# Substitutions in a minibinder against 5-formyltetrahydrofolate cyclo-ligase

The target was 5-formyltetrahydrofolate cyclo-ligase from Barnesiella.

Target sequence: MLDKRQIRQEIKHRKQGITPDERERLSRQICRAIESLPGFERVVHLMLYHALPDEVDTRPLLSKWARDKQLYLPIVDGDDLIVAPYAEGAMKQGAFHIWEPTGTTAIDPARLEWIVVPGVAFDRQMNRLGRGKGFYDRLLQQTPARKIGICYGLQLVDEIPTEPHDMKMDLIVTENDIIYKNDEIWH

Starting binder sequence: MSEEDEDNIEDAYEYGEEWAEENGNYDREDILAFVRQYFRFYAEDDLAEYADEIVDELLEEFAQ

This is the structural model for those sequences.
């Protein structure tokens, strides 16, 4: 079993083959897969993330889904992530909305219905490997939202080393697969 | 400097490069804001002291 640093290096290597055109195509496929999930039409409070250049691109989802949903993005506040409403045009000041206007009001994470979660890697035991600071694990502990990990298929690994406080995903979506938690009924 | 810190600095450089190209944005202050926030989100805050050097190197590379 690879350790966390080895997994991060392996995924970094695998991603080198993804061109901008491929990223766009794969991100569209993942978007359609999320839209096909039972309950998507009814979900109002949905959290996305600021995509790094090698992550599934959520910018088109922000534009498309903001019409009919209340979308949210993370902002770092000390050692935690806070849940901030998405505002059209906020991305033009910075990639991660870190320089948000001071008028941004955080909401209680308990109000979220779905949260789309990034990661370096995921496994079929529903584990997520992040980049080391535990921000998402702490946020996910504060919300009953369904936790949807998204990644490229090449980011699926056999086994991720886990720690006692790591949060599991409820499902994982790639361009080719939707992986459900064992014994869970998706409505 | 630890191996993890070196990995994070290399990643910040590579992500800063990719971010600038993806957005067609080569403004020094904007790239610097991205690199600093990358460290805040994904690494140690004290690595932000390397952000100016990273951006200077990126701008030199873009000028080639």
């Amino acid at each position: 079993m690879l350790d966390k640093r080895q997994i991060r290096q392996e995924i970094k290597h695998r991603k080198q083959g993804i061109t901008p055109d491929e990223r766009e195509r794969l991100s569209r496929q993942i978007c359609r897969a999320i839209e096909s999930l039972p309950g998507f039409e009814r979900v109002v409070h949905l959290m996305l993330y600021h995509a790094l250049p090698d992550e599934v691109d959520t910018r088109p989802l922000l534009s498309k889904w903001a019409r009919d949903k209340q979308l949210y993005l993370p902002i770092v506040d000390g050692d935690d992530l806070i849940v901030a409403p998405y505002a059209e045009g906020a991305m033009k000041q910075g990639a991660f909305h870190i320089w948000e206007p001071t008028g941004t009001t955080a909401i209680d994470p308990a109000r979220l219905e779905w949260i789309v979660v990034p990661g370096v890697a995921f496994d079929r035991q529903m584990n997520r490997l992040g980049r080391g600071k535990g921000f998402y694990d702490r946020l996910l502990q504060q919300t009953p939202a369904r936790k949807i990990g998204i990644c490229y298929g090449l980011q699926l690994v056999d086994e991720i080393p886990t720690e006692p406080h790591d949060m599991k995903m409820d499902l994982i979506v790639t361009e080719n697969d939707i992986i459900y938690k064992n014994d869970e009924i998706w409505h | 400097m630890s191996e993890e810190d070196e990995d994070n600095i290399e990643d910040a450089y590579e992500y800063g490069e990719e971010w600038a190209e993806e957005n067609g944005n080569y403004d020094r202050e904007d790239i610097l804001a991205f690199v600093r926030q990358y460290f805040r989100f994904y690494a140690e805050d004290d690595l932000a002291e390397y952000a100016d050097e990273i951006v200077d190197e990126l701008l030199e590379e873009f000028a080639q």

All structures and binding effects were computed rather than measured, and may be mistaken.

## Step 1: D11E and F39E

The pair D11E and F39E was computed to be strongly unfavorable. In the parent, D11 on helix 1 formed a salt bridge with target K12, while F39 on helix 2 only grazed target K133. The variant could not be placed reliably on the target. Lengthening one acid and replacing an aromatic ring with another acid could each have contributed, and neither substitution was kept.

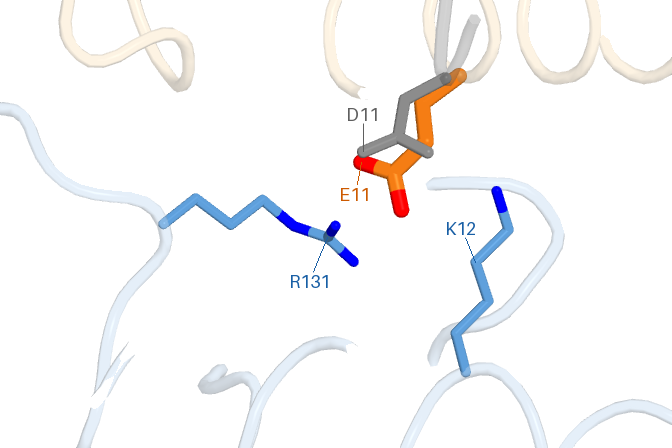
D11E is shown with target K12 and R131, with the old side chain gray, the new one orange and target residues blue. In every panel, a dashed line is a polar contact in that particular model; the text follows the consensus of the predictions, so the two can differ.

## Step 2: Y15F, E18N and Y42I

With Y15F, E18N and Y42I, the design scored far below the parent and was dropped. Binder Y15 had lain against the target's L52–D54 loop and hydrogen-bonded to D54 and R131. Binder E18 had touched target P53, and Y42 had rested on target L52, F96 and R131. No dependable binding mode emerged. Phenylalanine lacks tyrosine's hydrogen-bonding hydroxyl, which makes Y15F a plausible cause, although it was not isolated.

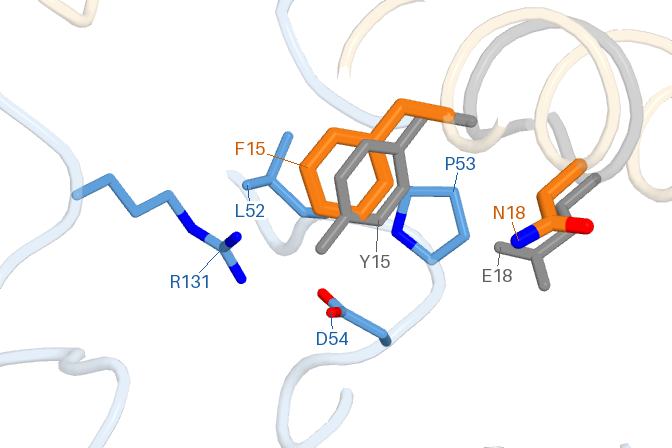
Y15F and E18N are shown with target L52, P53, D54 and R131.

## Step 3: Y15T, F39T and Y42H

Together, Y15T, F39T and Y42H were expected to hurt severely, so the parent stood. The modelled complex was too uncertain to assign new contacts. Threonine is probably too short to reach target D54 and R131 as Y15 had, and two β-branched residues may also have destabilized the binder's helices.

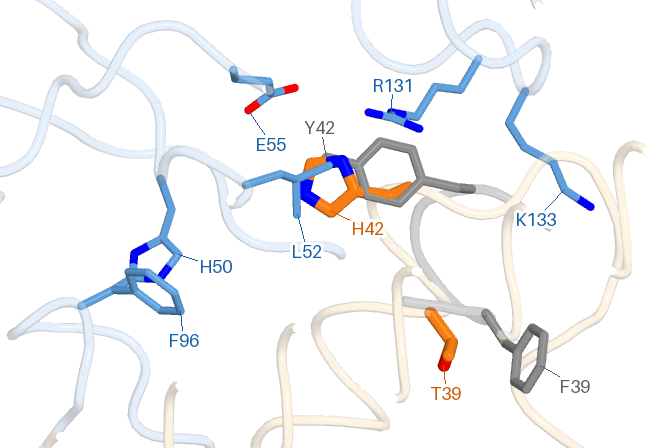
Y42H and F39T appear among target L52, F96, R131 and K133.

## Step 4: E22R and A33S

The variant carrying E22R and A33S was expected to be a weaker binder and was set aside. On helix 1, E22 had formed salt bridges with target R23 and R59, and arginine placed a positive charge beside both. This repulsion probably outweighed the gains, which included a hydrogen bond from S33 to target H97 and a salt bridge from binder D30 to target K92.

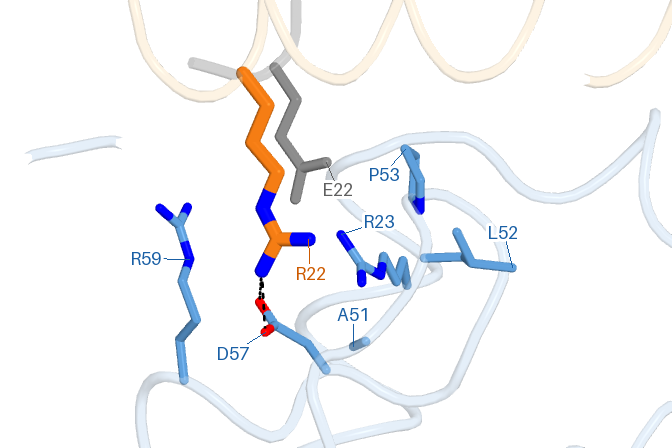
E22R is drawn with target R23, P53, D57 and R59.

## Step 5: Q37V, R40D and Y42W

Three helix 2 substitutions, Q37V, R40D and Y42W, jointly scored far below the parent and were discarded. Binder Q37 had contacted target W99, R40 had lain against target V76, and Y42 had met target L52, F96 and R131. The variant had no trustworthy placement, so the effects of β-branching, charge reversal and a bulkier ring could not be separated.

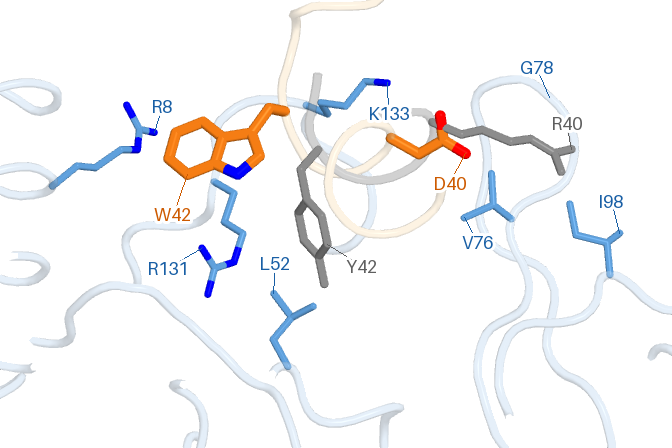
Y42W and R40D are shown with target L52, V76, R131 and K133.

## Step 6: Y38F

Y38F alone was computed to be favorable and gave the new parent. Both rings sat against target L52 from helix 2, suggesting that this nonpolar contact was better served without a hydroxyl. Elsewhere, binder D11 and R40 gained salt bridges to target R131 and E100, respectively, while binder D45 lost its bridge to target K133. Part of the benefit may therefore have been indirect.

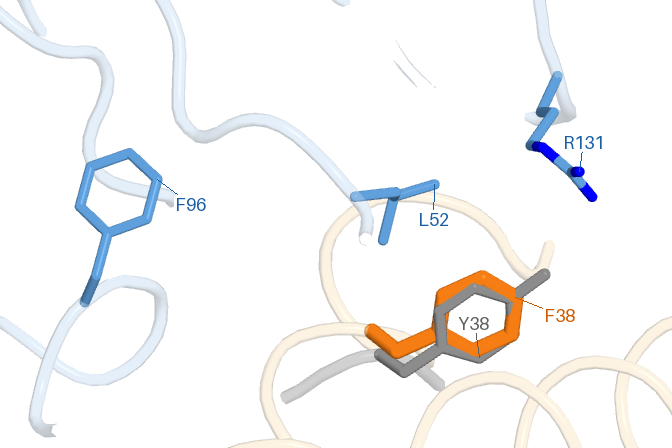
Y38F appears with target L52, F96 and R131.

## Step 7: E14L

E14L was expected to give a much weaker binder and was not retained. The helix 1 glutamate had paired with target K12, which leucine hardly reached, and the bridge from binder R40 to target E100 also disappeared. Although binder D45 regained target K133, the result suggests that an acid at position 14 mattered even with other acids nearby.

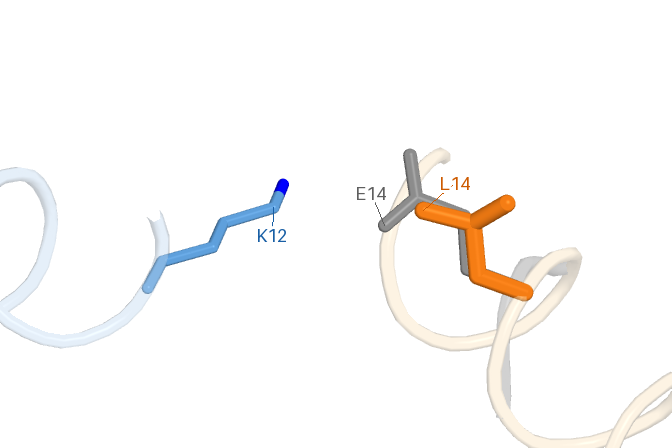
E14L is shown beside target K12.

## Step 8: F41I

The F41I variant scored about level with the parent, which was retained. From helix 2, F41 had covered target P74, V76 and L81, whereas isoleucine reached only V76. New contacts elsewhere, including a backbone hydrogen bond between binder Y42 and target G132, may have compensated. This hydrophobic patch apparently did not require an aromatic ring.

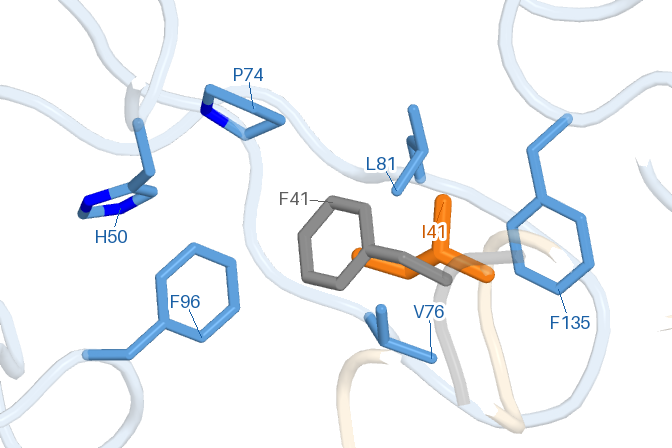
F41I is drawn with target P74, V76, L81 and F135.

## Step 9: D7N and E22D

Combining D7N with E22D was computed to be highly unfavorable, and neither was carried forward. N7 lost the salt bridge to target R5, and D22, though still acidic, no longer bridged to target R23 or R59. Binder E14 also lost its pairing with target K12. Removing one charge and shortening the reach of another may have loosened helix 1 at both ends.

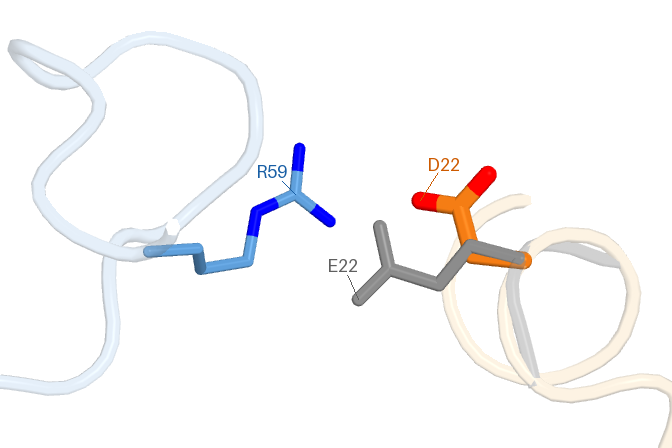
E22D is shown near target R59, with the old binder laid onto the new pose.

## Step 10: N25Q, A33G and A43E

N25Q, A33G and A43E were together expected to hurt, leaving the parent unchanged. Binder loop positions 25 and 43 made only marginal contact before and after. Glycine removed the contact between A33 and target I98 and may have made helix 2 more flexible, which would fit binder R40 losing its bonds to target E100 and K133.

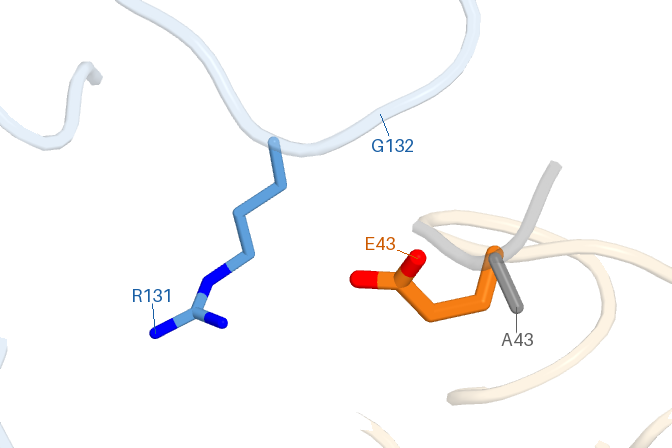
A43E appears beside target R131 and G132.

## Step 11: E22Q and Q37W

The design with E22Q and Q37W scored above the parent and replaced it. Q22 gave up the salt bridges to target R23 and R59, but hydrogen-bonded to R23 and to the backbone of target P53. Unlike the arginine and aspartate tried earlier, glutamine preserves glutamate's length, and its amide can both donate and accept hydrogen bonds.

On helix 2, Q37 had only brushed target H97 and E100, whereas the broad indole of W37 lay against target H50, L52, F96 and I98. Burying this largely nonpolar surface plausibly helped, but the gain cannot be assigned to either substitution alone.

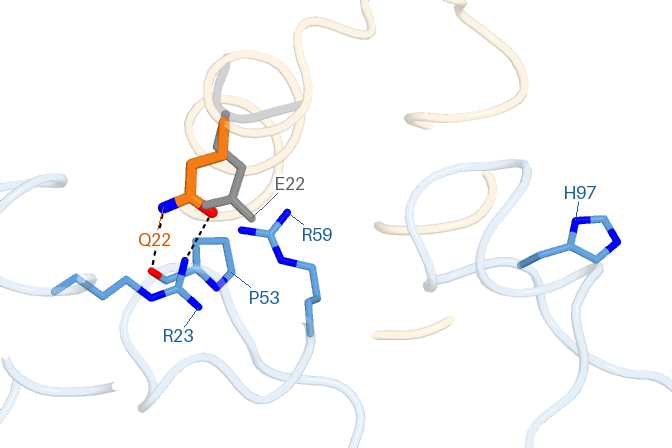
E22Q is shown with target R23, P53, R59 and H97.

## Step 12: F34N

On its own, F34N was computed to be very unfavorable and was rejected. F34 on helix 2 had nestled against target L52, P53 and F96, and with asparagine no credible complex was obtained. A small polar amide presumably could not replace a ring at the hydrophobic center of the interface.

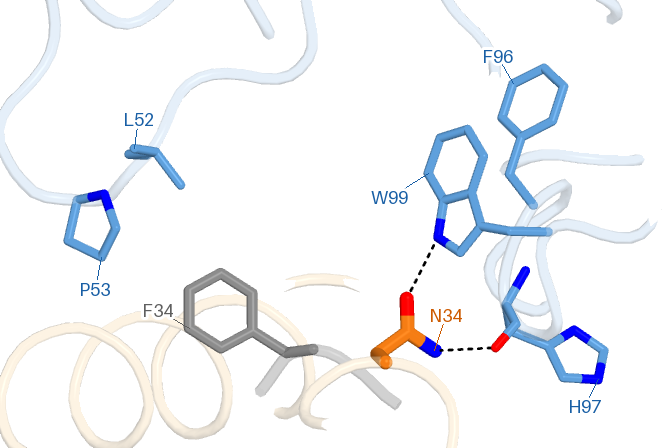
F34N is drawn among target L52, P53, F96, H97 and W99.

## Step 13: Y15M, W19F and N23Y

Introducing Y15M, W19F and N23Y was expected to weaken binding greatly, so the parent remained. M15 still touched target L52 and D54 but lacked the hydrogen bonds to D54 and R131. F19 preserved the contact with target F96, and Y23 exchanged a hydrogen bond to target R59 for simple packing. Since much of the packing survived, the lost hydrogen bonds along helix 1 are a likely explanation.

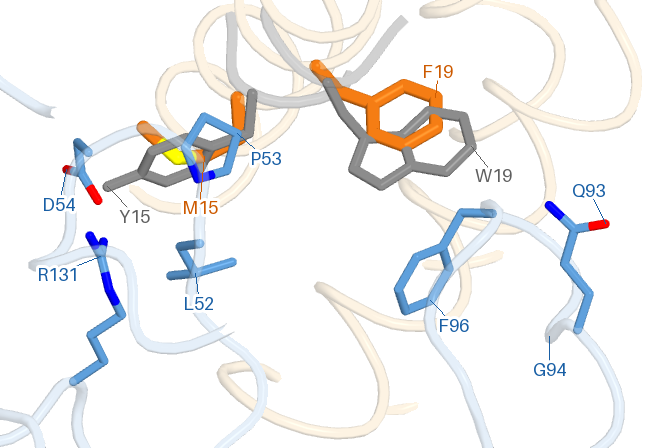
Y15M and W19F appear with target L52, P53, D54, F96 and R131.

## Step 14: D11H, W19N and Y42D

The combination of D11H, W19N and Y42D scored far below the parent and was not adopted. Binder D11 had bridged target K12 and R131, W19 had contacted target F96, and Y42 had leaned on target L52 and R131. The variant's position on the target was unresolved, perhaps because a charge anchor and two aromatic contacts were removed at once.

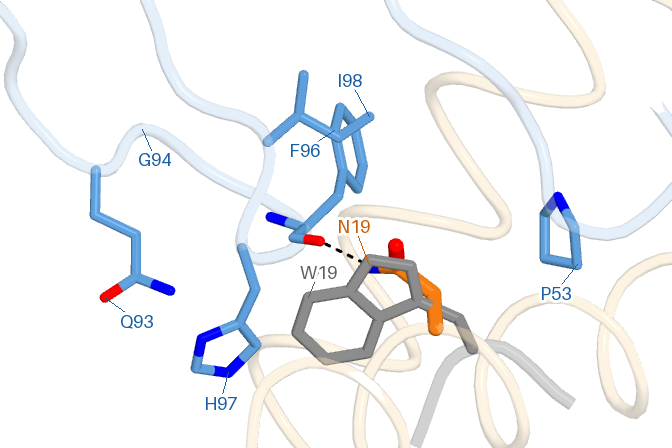
W19N is shown with target P53, G94, F96 and H97.

## Step 15: E18M, F41M and Y42H

E18M, F41M and Y42H were jointly expected to help, and all three were kept. M18 touched target D54 as well as P53, and removing an acid near D54 may have eased repulsion. Flexible, nonpolar M41 preserved the contacts with target P74, V76, L81 and Y136, while H42 retained those with target L52 and R131. A few contacts were lost elsewhere, including the hydrogen bond from binder N23 to target R59.

No single substitution can be credited. Histidine was tolerated at position 42 here, which hints that the threonines were the problem in step 3, although the parents differed.

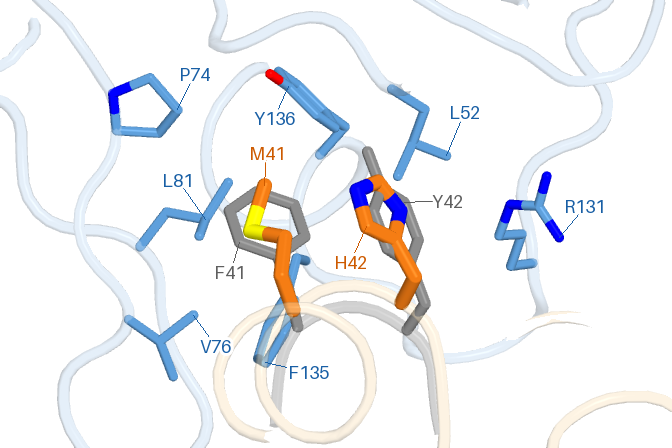
F41M and Y42H are drawn with target L52, P74, V76, L81, R131 and Y136.

## The final design

The best design came from step 15 and carried E18M, E22Q, Q37W, Y38F, F41M and Y42H. It scored far above the starting binder, and its interface was predicted with confidence.

Final binder sequence: MSEEDEDNIEDAYEYGEMWAEQNGNYDREDILAFVRWFFRMHAEDDLAEYADEIVDELLEEFAQ

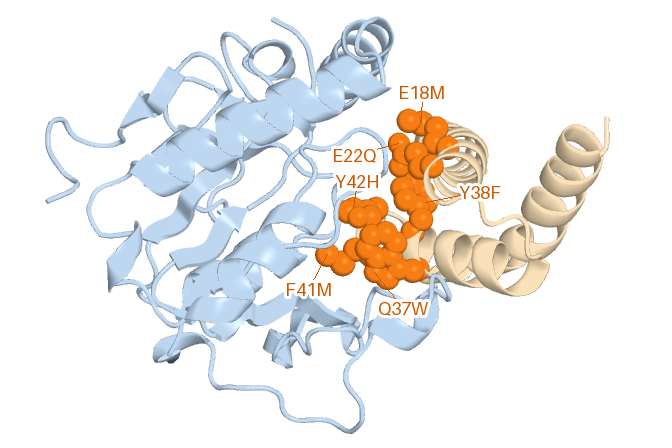
The final complex is shown with the target pale blue, the binder pale orange and side chains that differ from the start as orange spheres.

## What the target wants from a binder

The predictions favored acids at binder positions 7, 10, 11 and 14, facing target R5, K12 and R131. They also favored tyrosine at 15, hydrogen-bonded to target D54 and R131. Every design that replaced it scored far lower, although each carried other substitutions. Further along helix 1, the best design placed methionine at 18 and glutamine at 22 against target P53.

The nonpolar surface around target L52, P53 and F96 was best matched by aromatic binder residues: W19, F34, W37 and F38. Position 41 accepted phenylalanine, isoleucine or methionine against the patch around target V76, and position 42 accommodated tyrosine or histidine.

The clearest things to avoid were trading the acid at 14 for a hydrophobic residue and placing a small polar residue at 34. Combined substitutions also argued, less directly, against arginine or aspartate at 22, neutralizing positions 7 or 11, and glycine within helix 2.